Nanobody edits against a Burkholderiaceae DUF1840 protein

The target is a DUF1840 domain-containing protein from Burkholderiaceae, possibly just one domain of it, and the binder is a 121-residue nanobody (VHH).

Target sequence: MLVKFHSNATPDVVMLRDLAGYLLGIIGKRIGSRGVILHDEVGTAIDRLETVLKEDERIAYEHGAVYHPLSRTAEPSGMGLQSRALPFLDMLREARRKDADIIWSA

Starting nanobody: QVQLVESGGGLVQPGGSLRLSCAASGFTISSYPMTWVRQAPGKGPEWIATILSSGIAEYADSTKGRFTISRDNAKNTLYLQMTSLKPEDTALYYCARLKSWDSDDPDFDYRGPGTQVTVSS

Structure prediction before any mutation:
Amino acid sequence: MLVKFHSNATPDVVMLRDLAGYLLGIIGKRIGSRGVILHDEVGTAIDRLETVLKEDERIAYEHGAVYHPLSRTAEPSGMGLQSRALPFLDMLREARRKDADIIWSA
Amino acid sequence: QVQLVESGGGLVQPGGSLRLSCAASGFTISSYPMTWVRQAPGKGPEWIATILSSGIAEYADSTKGRFTISRDNAKNTLYLQMTSLKPEDTALYYCARLKSWDSDDPDFDYRGPGTQVTVSS
Repeated sequence: MLVKFHSNATPDVVMLRDLAGYLLGIIGKRIGSRGVILHDEVGTAIDRLETVLKEDERIAYEHGAVYHPLSRTAEPSGMGLQSRALPFLDMLREARRKDADIIWSA
Repeated sequence: QVQLVESGGGLVQPGGSLRLSCAASGFTISSYPMTWVRQAPGKGPEWIATILSSGIAEYADSTKGRFTISRDNAKNTLYLQMTSLKPEDTALYYCARLKSWDSDDPDFDYRGPGTQVTVSS
């Protein structure tokens, strides 16, 4: 099931429900069938998401640095969390810049 | 100091139309998400429509295509245009200012007393 995030600040961002639920959870929201990230909530949402993404990147780097020379560097299932979250994070940044709300629907 | 006052309700026949108004004072209506909610006798509140500060509007499935939320920023007034009215639309309709919405249960910090809409033959 796809979830669509909409804001006047950016083009729509679409993602799978599992990823949307995870990212919304990081910023303190529950996914439900719809909801709103108000313009005055966007700054805190960015701070929370950036913190989690930086910690995820650090752990992945440290794990890779300890992990073996015979391992593959490519992830079998696709992109890492930072890459998958980037469109949503960019939407939050533009919404903050433009003082805009974000709505989602599933 | 914040006040919301609804008007435009009344008795209307099935298939009819009404436009509800919500006059706001003590704040600028275009700076906040504004919502219409209805409550029928013996039922809990039902979300109808929300218009965000940006002008994006969202509607409940039960009224989508029949009701239109809008606002006039010069008059600081919110509207609900209702068409194709059905007996099931009979309820007290009130406007509210949205505080937060992080699930299917939005939270409001101010509401008006409401205006009665009765759809009956």

Numbering is sequential along each chain, with no antibody scheme. The site combines target strand residues, including Arg34, Gly35, Val36 and Ile103, with loops around Asn8, Lys29 to Ser33, and Asp101. The nanobody's CDR3 lies along the target's Lys29 to Val36 stretch, while CDR2 reaches target Asn8, Arg34, Val36, Asp101 and Ile103.

All structures and outcomes here are computed predictions, untested by experiment. Each mutant is compared with the parent sequence, meaning the best design so far.

1. The S103G variant, in CDR3, is predicted to bind the target better. Binder Ser103 rests against target Arg30, whereas glycine forms a backbone-to-backbone hydrogen bond with it, and binder Asp102 gains packing on the same arginine. Removing the side chain probably lets the two loops fit more closely. S103G is carried forward.

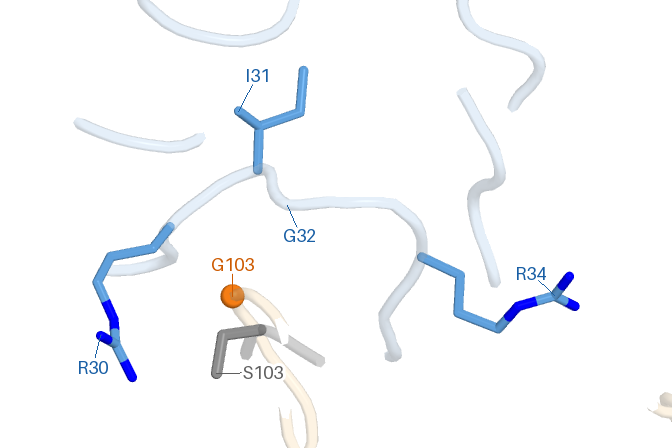
S103G beside target Arg30, Ile31, Gly32 and Arg34, with the old side chain gray, the new residue orange and target residues blue. In every panel, a dashed line is a polar contact in that particular model; the text counts only contacts that most of the models share.

2. E58R, in CDR2, is predicted to be unfavorable for binding. Binder Glu58 forms a salt bridge with target Arg34 and touches target Ile103. The mutant cannot be placed reliably, but a likely cause is that the edit turns an attractive charge pair into two neighboring positive charges.

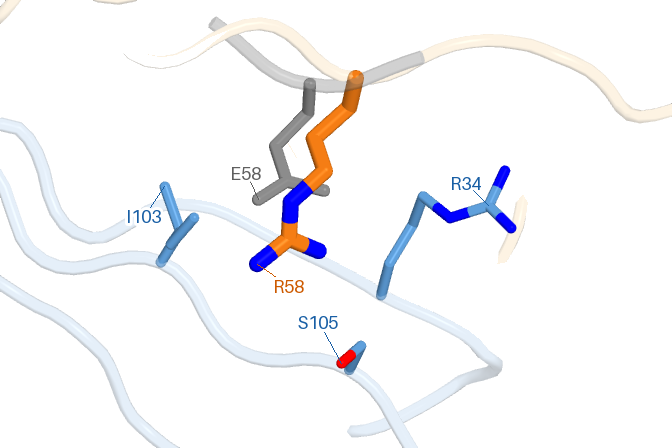
E58R with target Arg34, Ile103 and Ser105.

3. G103E — predicted call: far worse. The parent's Gly103 bonds to the backbone of target Arg30, and with glutamate there no dependable binding arrangement emerges. An acid near an arginine sounds attractive, but this part of CDR3 may have no room for a long side chain.

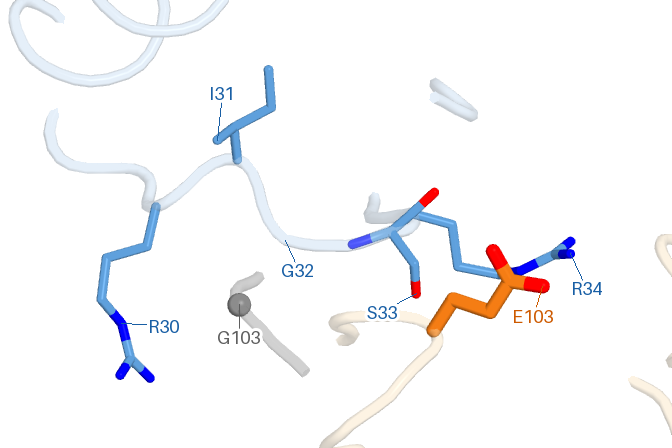
G103E laid onto the parent's pose, with target Arg30 through Arg34.

4. The L52R variant is expected to bind the target far worse. Leu52 in CDR2 sits against target Val36, Asp101 and Ile103, and the mutant's placement is uncertain. Pushing a long, charged side chain between two hydrophobic residues presumably costs more than the nearby aspartate could repay.

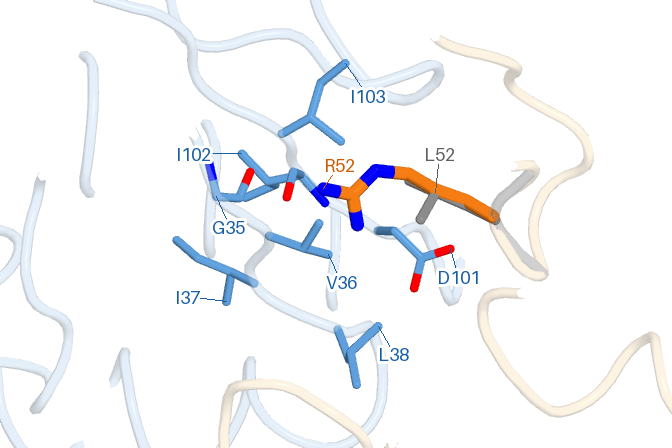
L52R laid onto the parent's pose, with target residues including Val36, Asp101 and Ile103.

5. D102E, in CDR3, is modelled as unfavorable for binding. Binder Asp102 touches target Lys29, Arg30 and Trp104, holding Arg30 through both a salt bridge and a hydrogen bond to its backbone. Glutamate keeps the charge, so its extra methylene may spoil the geometry, though there is no trustworthy pose to confirm that.

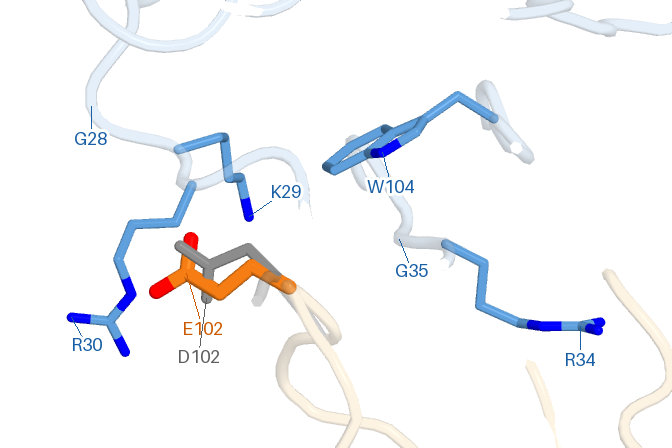
D102E with target residues including Lys29, Arg30 and Trp104.

6. W101Y — predicted call: no real difference. Trp101 in CDR3 covers target Arg34, Gly35 and Val36 and pairs with the backbone of Val36. Tyrosine loses the Gly35 contact but keeps the rest, suggesting that a smaller aromatic ring can do much the same job. The parent sequence retains tryptophan.

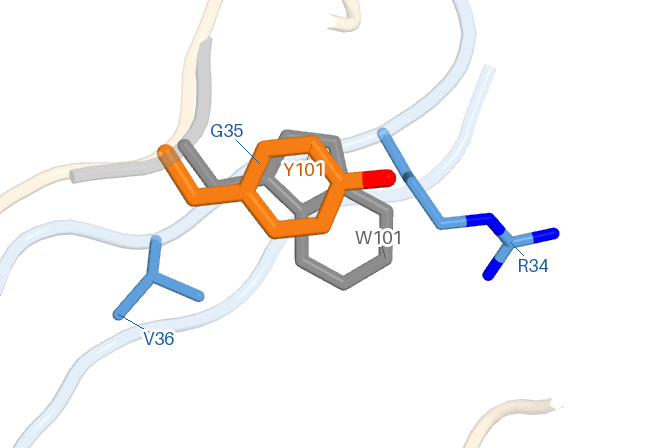
W101Y with target Arg34, Gly35 and Val36.

7. The G103W variant is predicted to bind the target far worse. The largest side chain replaces the glycine that meets the backbone of target Arg30, and the complex is no longer well defined. Crowding between the two loops is a plausible reason.

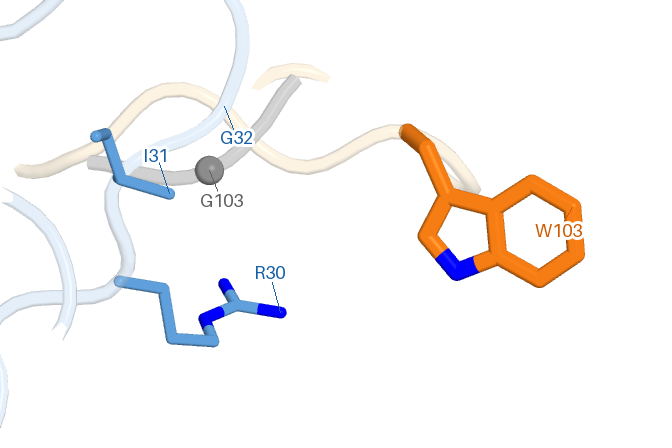
G103W laid onto the parent's pose, with target Arg30, Ile31 and Gly32.

8. G103I is computed to be strongly unfavorable for binding. Whether the backbone bond to target Arg30 survives is unclear, because the pose is unreliable. Isoleucine branches right beside the main chain, so it could both crowd the target and restrict a CDR3 conformation that glycine adopts easily.

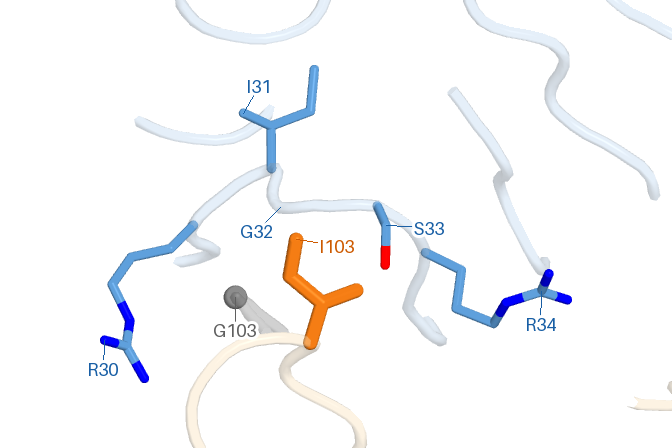
G103I laid onto the parent's pose, with target Arg30 through Arg34.

9. G103D — predicted call: worse. Aspartate keeps the backbone bond to target Arg30 and adds packing and a salt bridge with it. Binder Asp104 also gains a hydrogen bond to the backbone of target Arg34, while binder Asp102 loses its packing on Arg30. These mostly added contacts do not explain the drop. Loop strain or repulsion among three consecutive aspartates might.

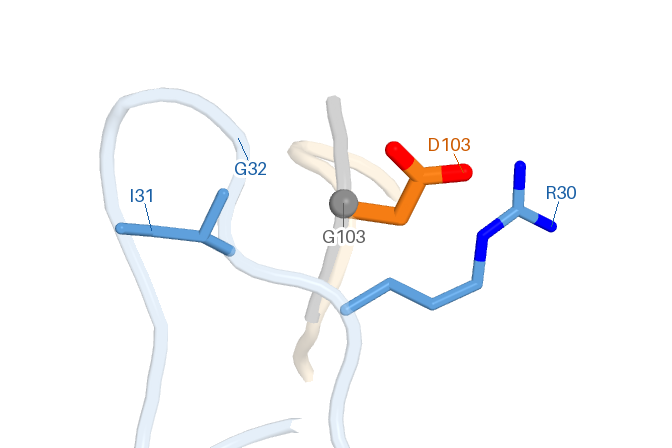
G103D with target Arg30, Ile31 and Gly32.

10. The E58M variant is predicted to bind the target better. This CDR2 position gives up its salt bridge to target Arg34 and instead lies against Arg34 and Gly35, still touching target Ile103. Framework Asp61 of the binder takes over the salt bridge.

CDR3 adjusts too: binder Trp101 trades its backbone bond with target Val36 for hydrogen bonds to target Lys29 and Arg34, and binder Asp102 loses packing on target Lys29 and Arg30. The benefit may come from adding nonpolar contact while Arg34 still has an acidic partner. E58M joins S103G in the parent sequence.

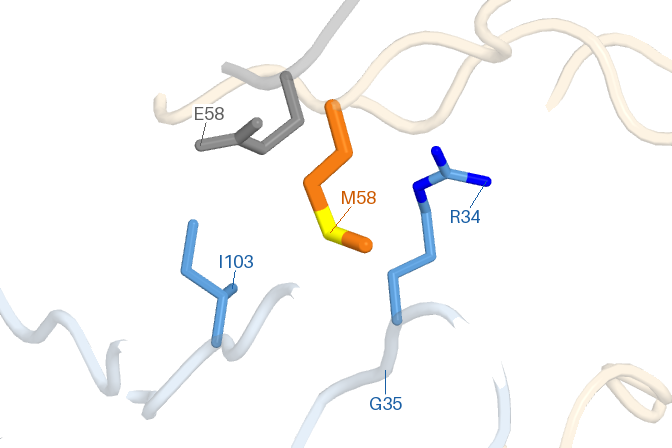
E58M with target Arg34, Gly35 and Ile103.

11. M58L is expected to be unfavorable for binding. Binder Met58 spans target Arg34, Gly35 and Ile103, but leucine reaches only Ile103. Hydrophobicity alone seems insufficient here, and methionine's longer, flexible chain probably follows the surface better.

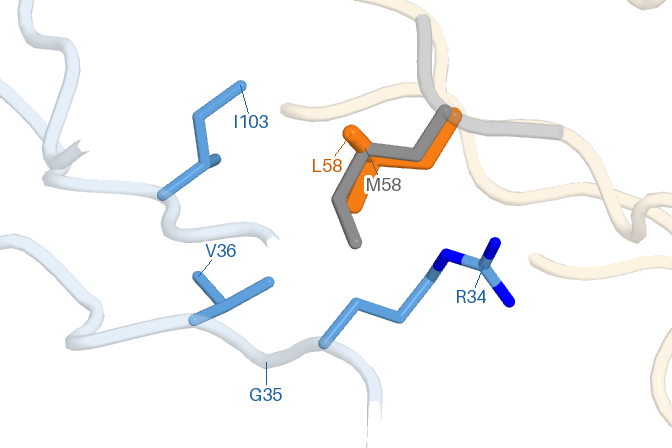
M58L with target Arg34, Gly35, Val36 and Ile103.

12. L98K — predicted call: far worse. Leu98, at the base of CDR3, has no consistent contact with the target, and the mutant has no reliable pose, so contacts offer no explanation. The leucine may support the loop's shape in a way that a charged lysine cannot.

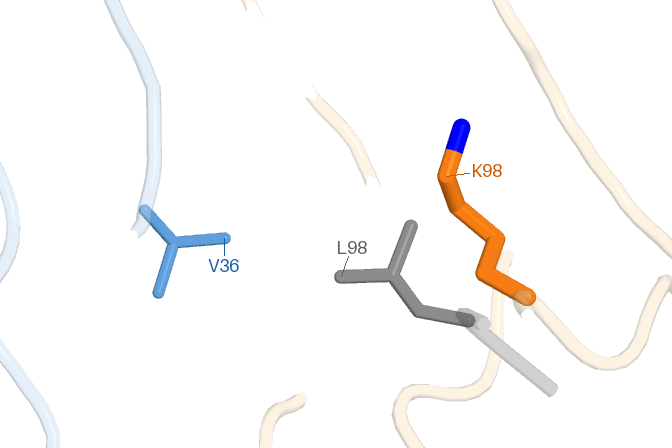
L98K with target Val36.

13. The D102N variant is predicted to bind the target about as well. Asparagine loses the salt bridge to target Arg30, keeps the hydrogen bond to its backbone and adds one to the backbone of target Gly28. Binder Asp105 now pairs with Arg30, which may compensate. Taken with D102E, this suggests that length matters more than charge at this position. The parent sequence keeps Asp102.

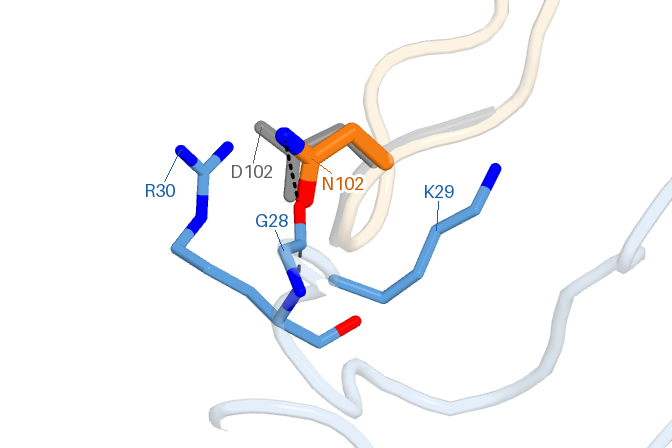
D102N with target Gly28, Lys29 and Arg30.

14. W101V is modelled as strongly unfavorable for binding. In the parent, binder Trp101 lies across target Arg34 to Val36 and hydrogen bonds to Lys29 and Arg34. The valine mutant finds no convincing placement. Since tyrosine is tolerated in an earlier parent, valine probably lacks the broad, flat surface needed to cover this strand.

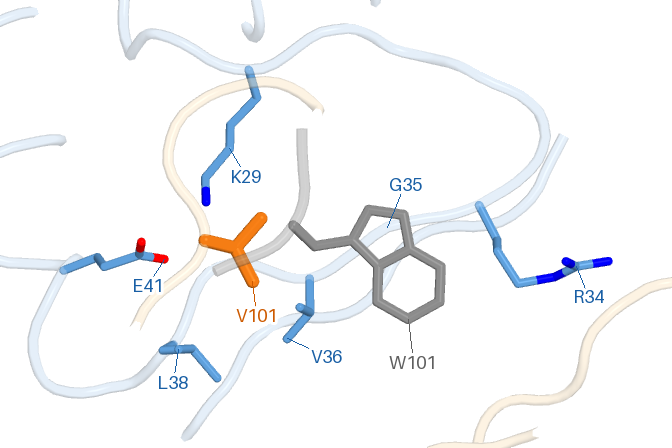
W101V with target residues including Lys29, Arg34, Gly35 and Val36.

15. G103E, now on the parent carrying Met58 — predicted call: far worse. Glutamate loses the backbone bond to target Arg30, instead forming a hydrogen bond with target Ser33 and a salt bridge with Arg34. Binder Tyr59 and Ser100 gain hydrogen bonds to target Arg34 and Glu41, respectively. However, binder Ile56 leaves target Asn8, and binder Trp101 loses its bonds to target Lys29 and Arg34. Such widespread changes suggest that the nanobody shifts into a poorer fit to accommodate the side chain.

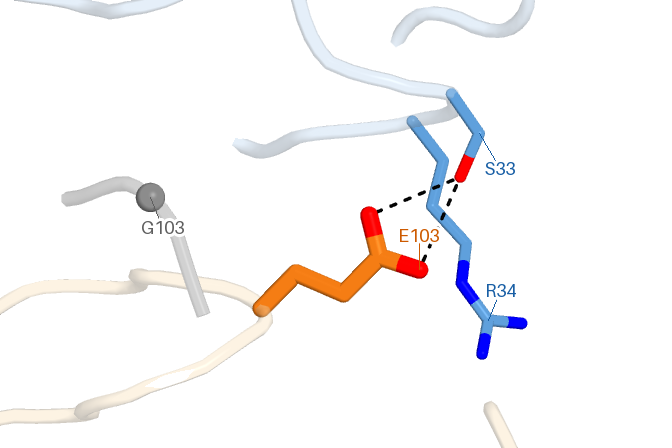
G103E with the parent laid onto the mutant's pose, showing target Ser33 and Arg34.

16. The S54R variant is predicted to bind the target better. Ser54 in CDR2 only grazes target Asn8 and Asp101. Arginine lies against target His39, Asp99 and Asp101, forms a salt bridge with Asp99, and hydrogen bonds to His39 and the Asp99 backbone. Its own backbone bonds to target Asp101.

Nearby, binder Ser53 gains a hydrogen bond to target His39 and binder Ile56 meets target Ile103, although binder Trp101 loses its bond to the backbone of target Arg34. The long, positive side chain appears to reach an acidic patch that serine leaves mostly unused. S54R is kept.

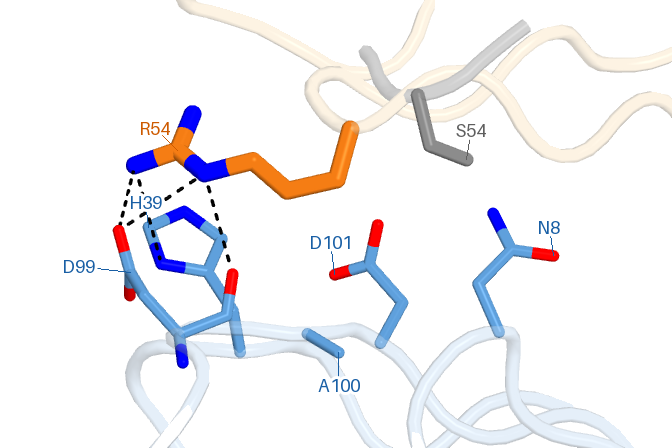
S54R with target Asn8, His39, Asp99, Ala100 and Asp101.

The best design overall combines S54R, E58M and S103G. It is predicted to bind far better than the start, and its interface is modelled with confidence.

Final nanobody: QVQLVESGGGLVQPGGSLRLSCAASGFTISSYPMTWVRQAPGKGPEWIATILSRGIAMYADSTKGRFTISRDNAKNTLYLQMTSLKPEDTALYYCARLKSWDGDDPDFDYRGPGTQVTVSS

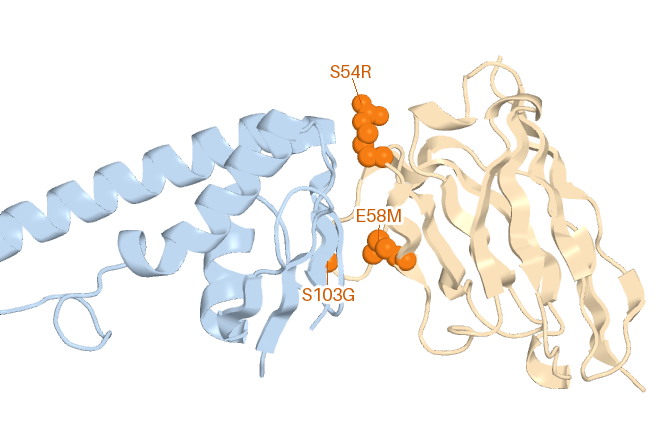
The final complex, with the target pale blue, the binder pale orange and the edits S54R, E58M and S103G as orange spheres.

In CDR3, the predictions favor a close fit along the target's Lys29 to Val36 stretch. That means an aromatic residue at binder position 101 to cover the strand, a short hydrogen-bonding aspartate or asparagine at 102, and glycine at 103 against the backbone of target Arg30. In CDR2, they favor leucine at 52 against target Val36, methionine at 58 spanning target Arg34 and Ile103, and arginine at 54 reaching target His39 and Asp99.

The predictions argue against any of the side chains tried at binder position 103, especially large ones, and against a longer acid at 102, valine at 101 or leucine at 58. Positive charge suits the acidic patch beside position 54 but is disfavored at 52, 58 and 98. A new salt bridge is expected to help only where the side chain making it also fits.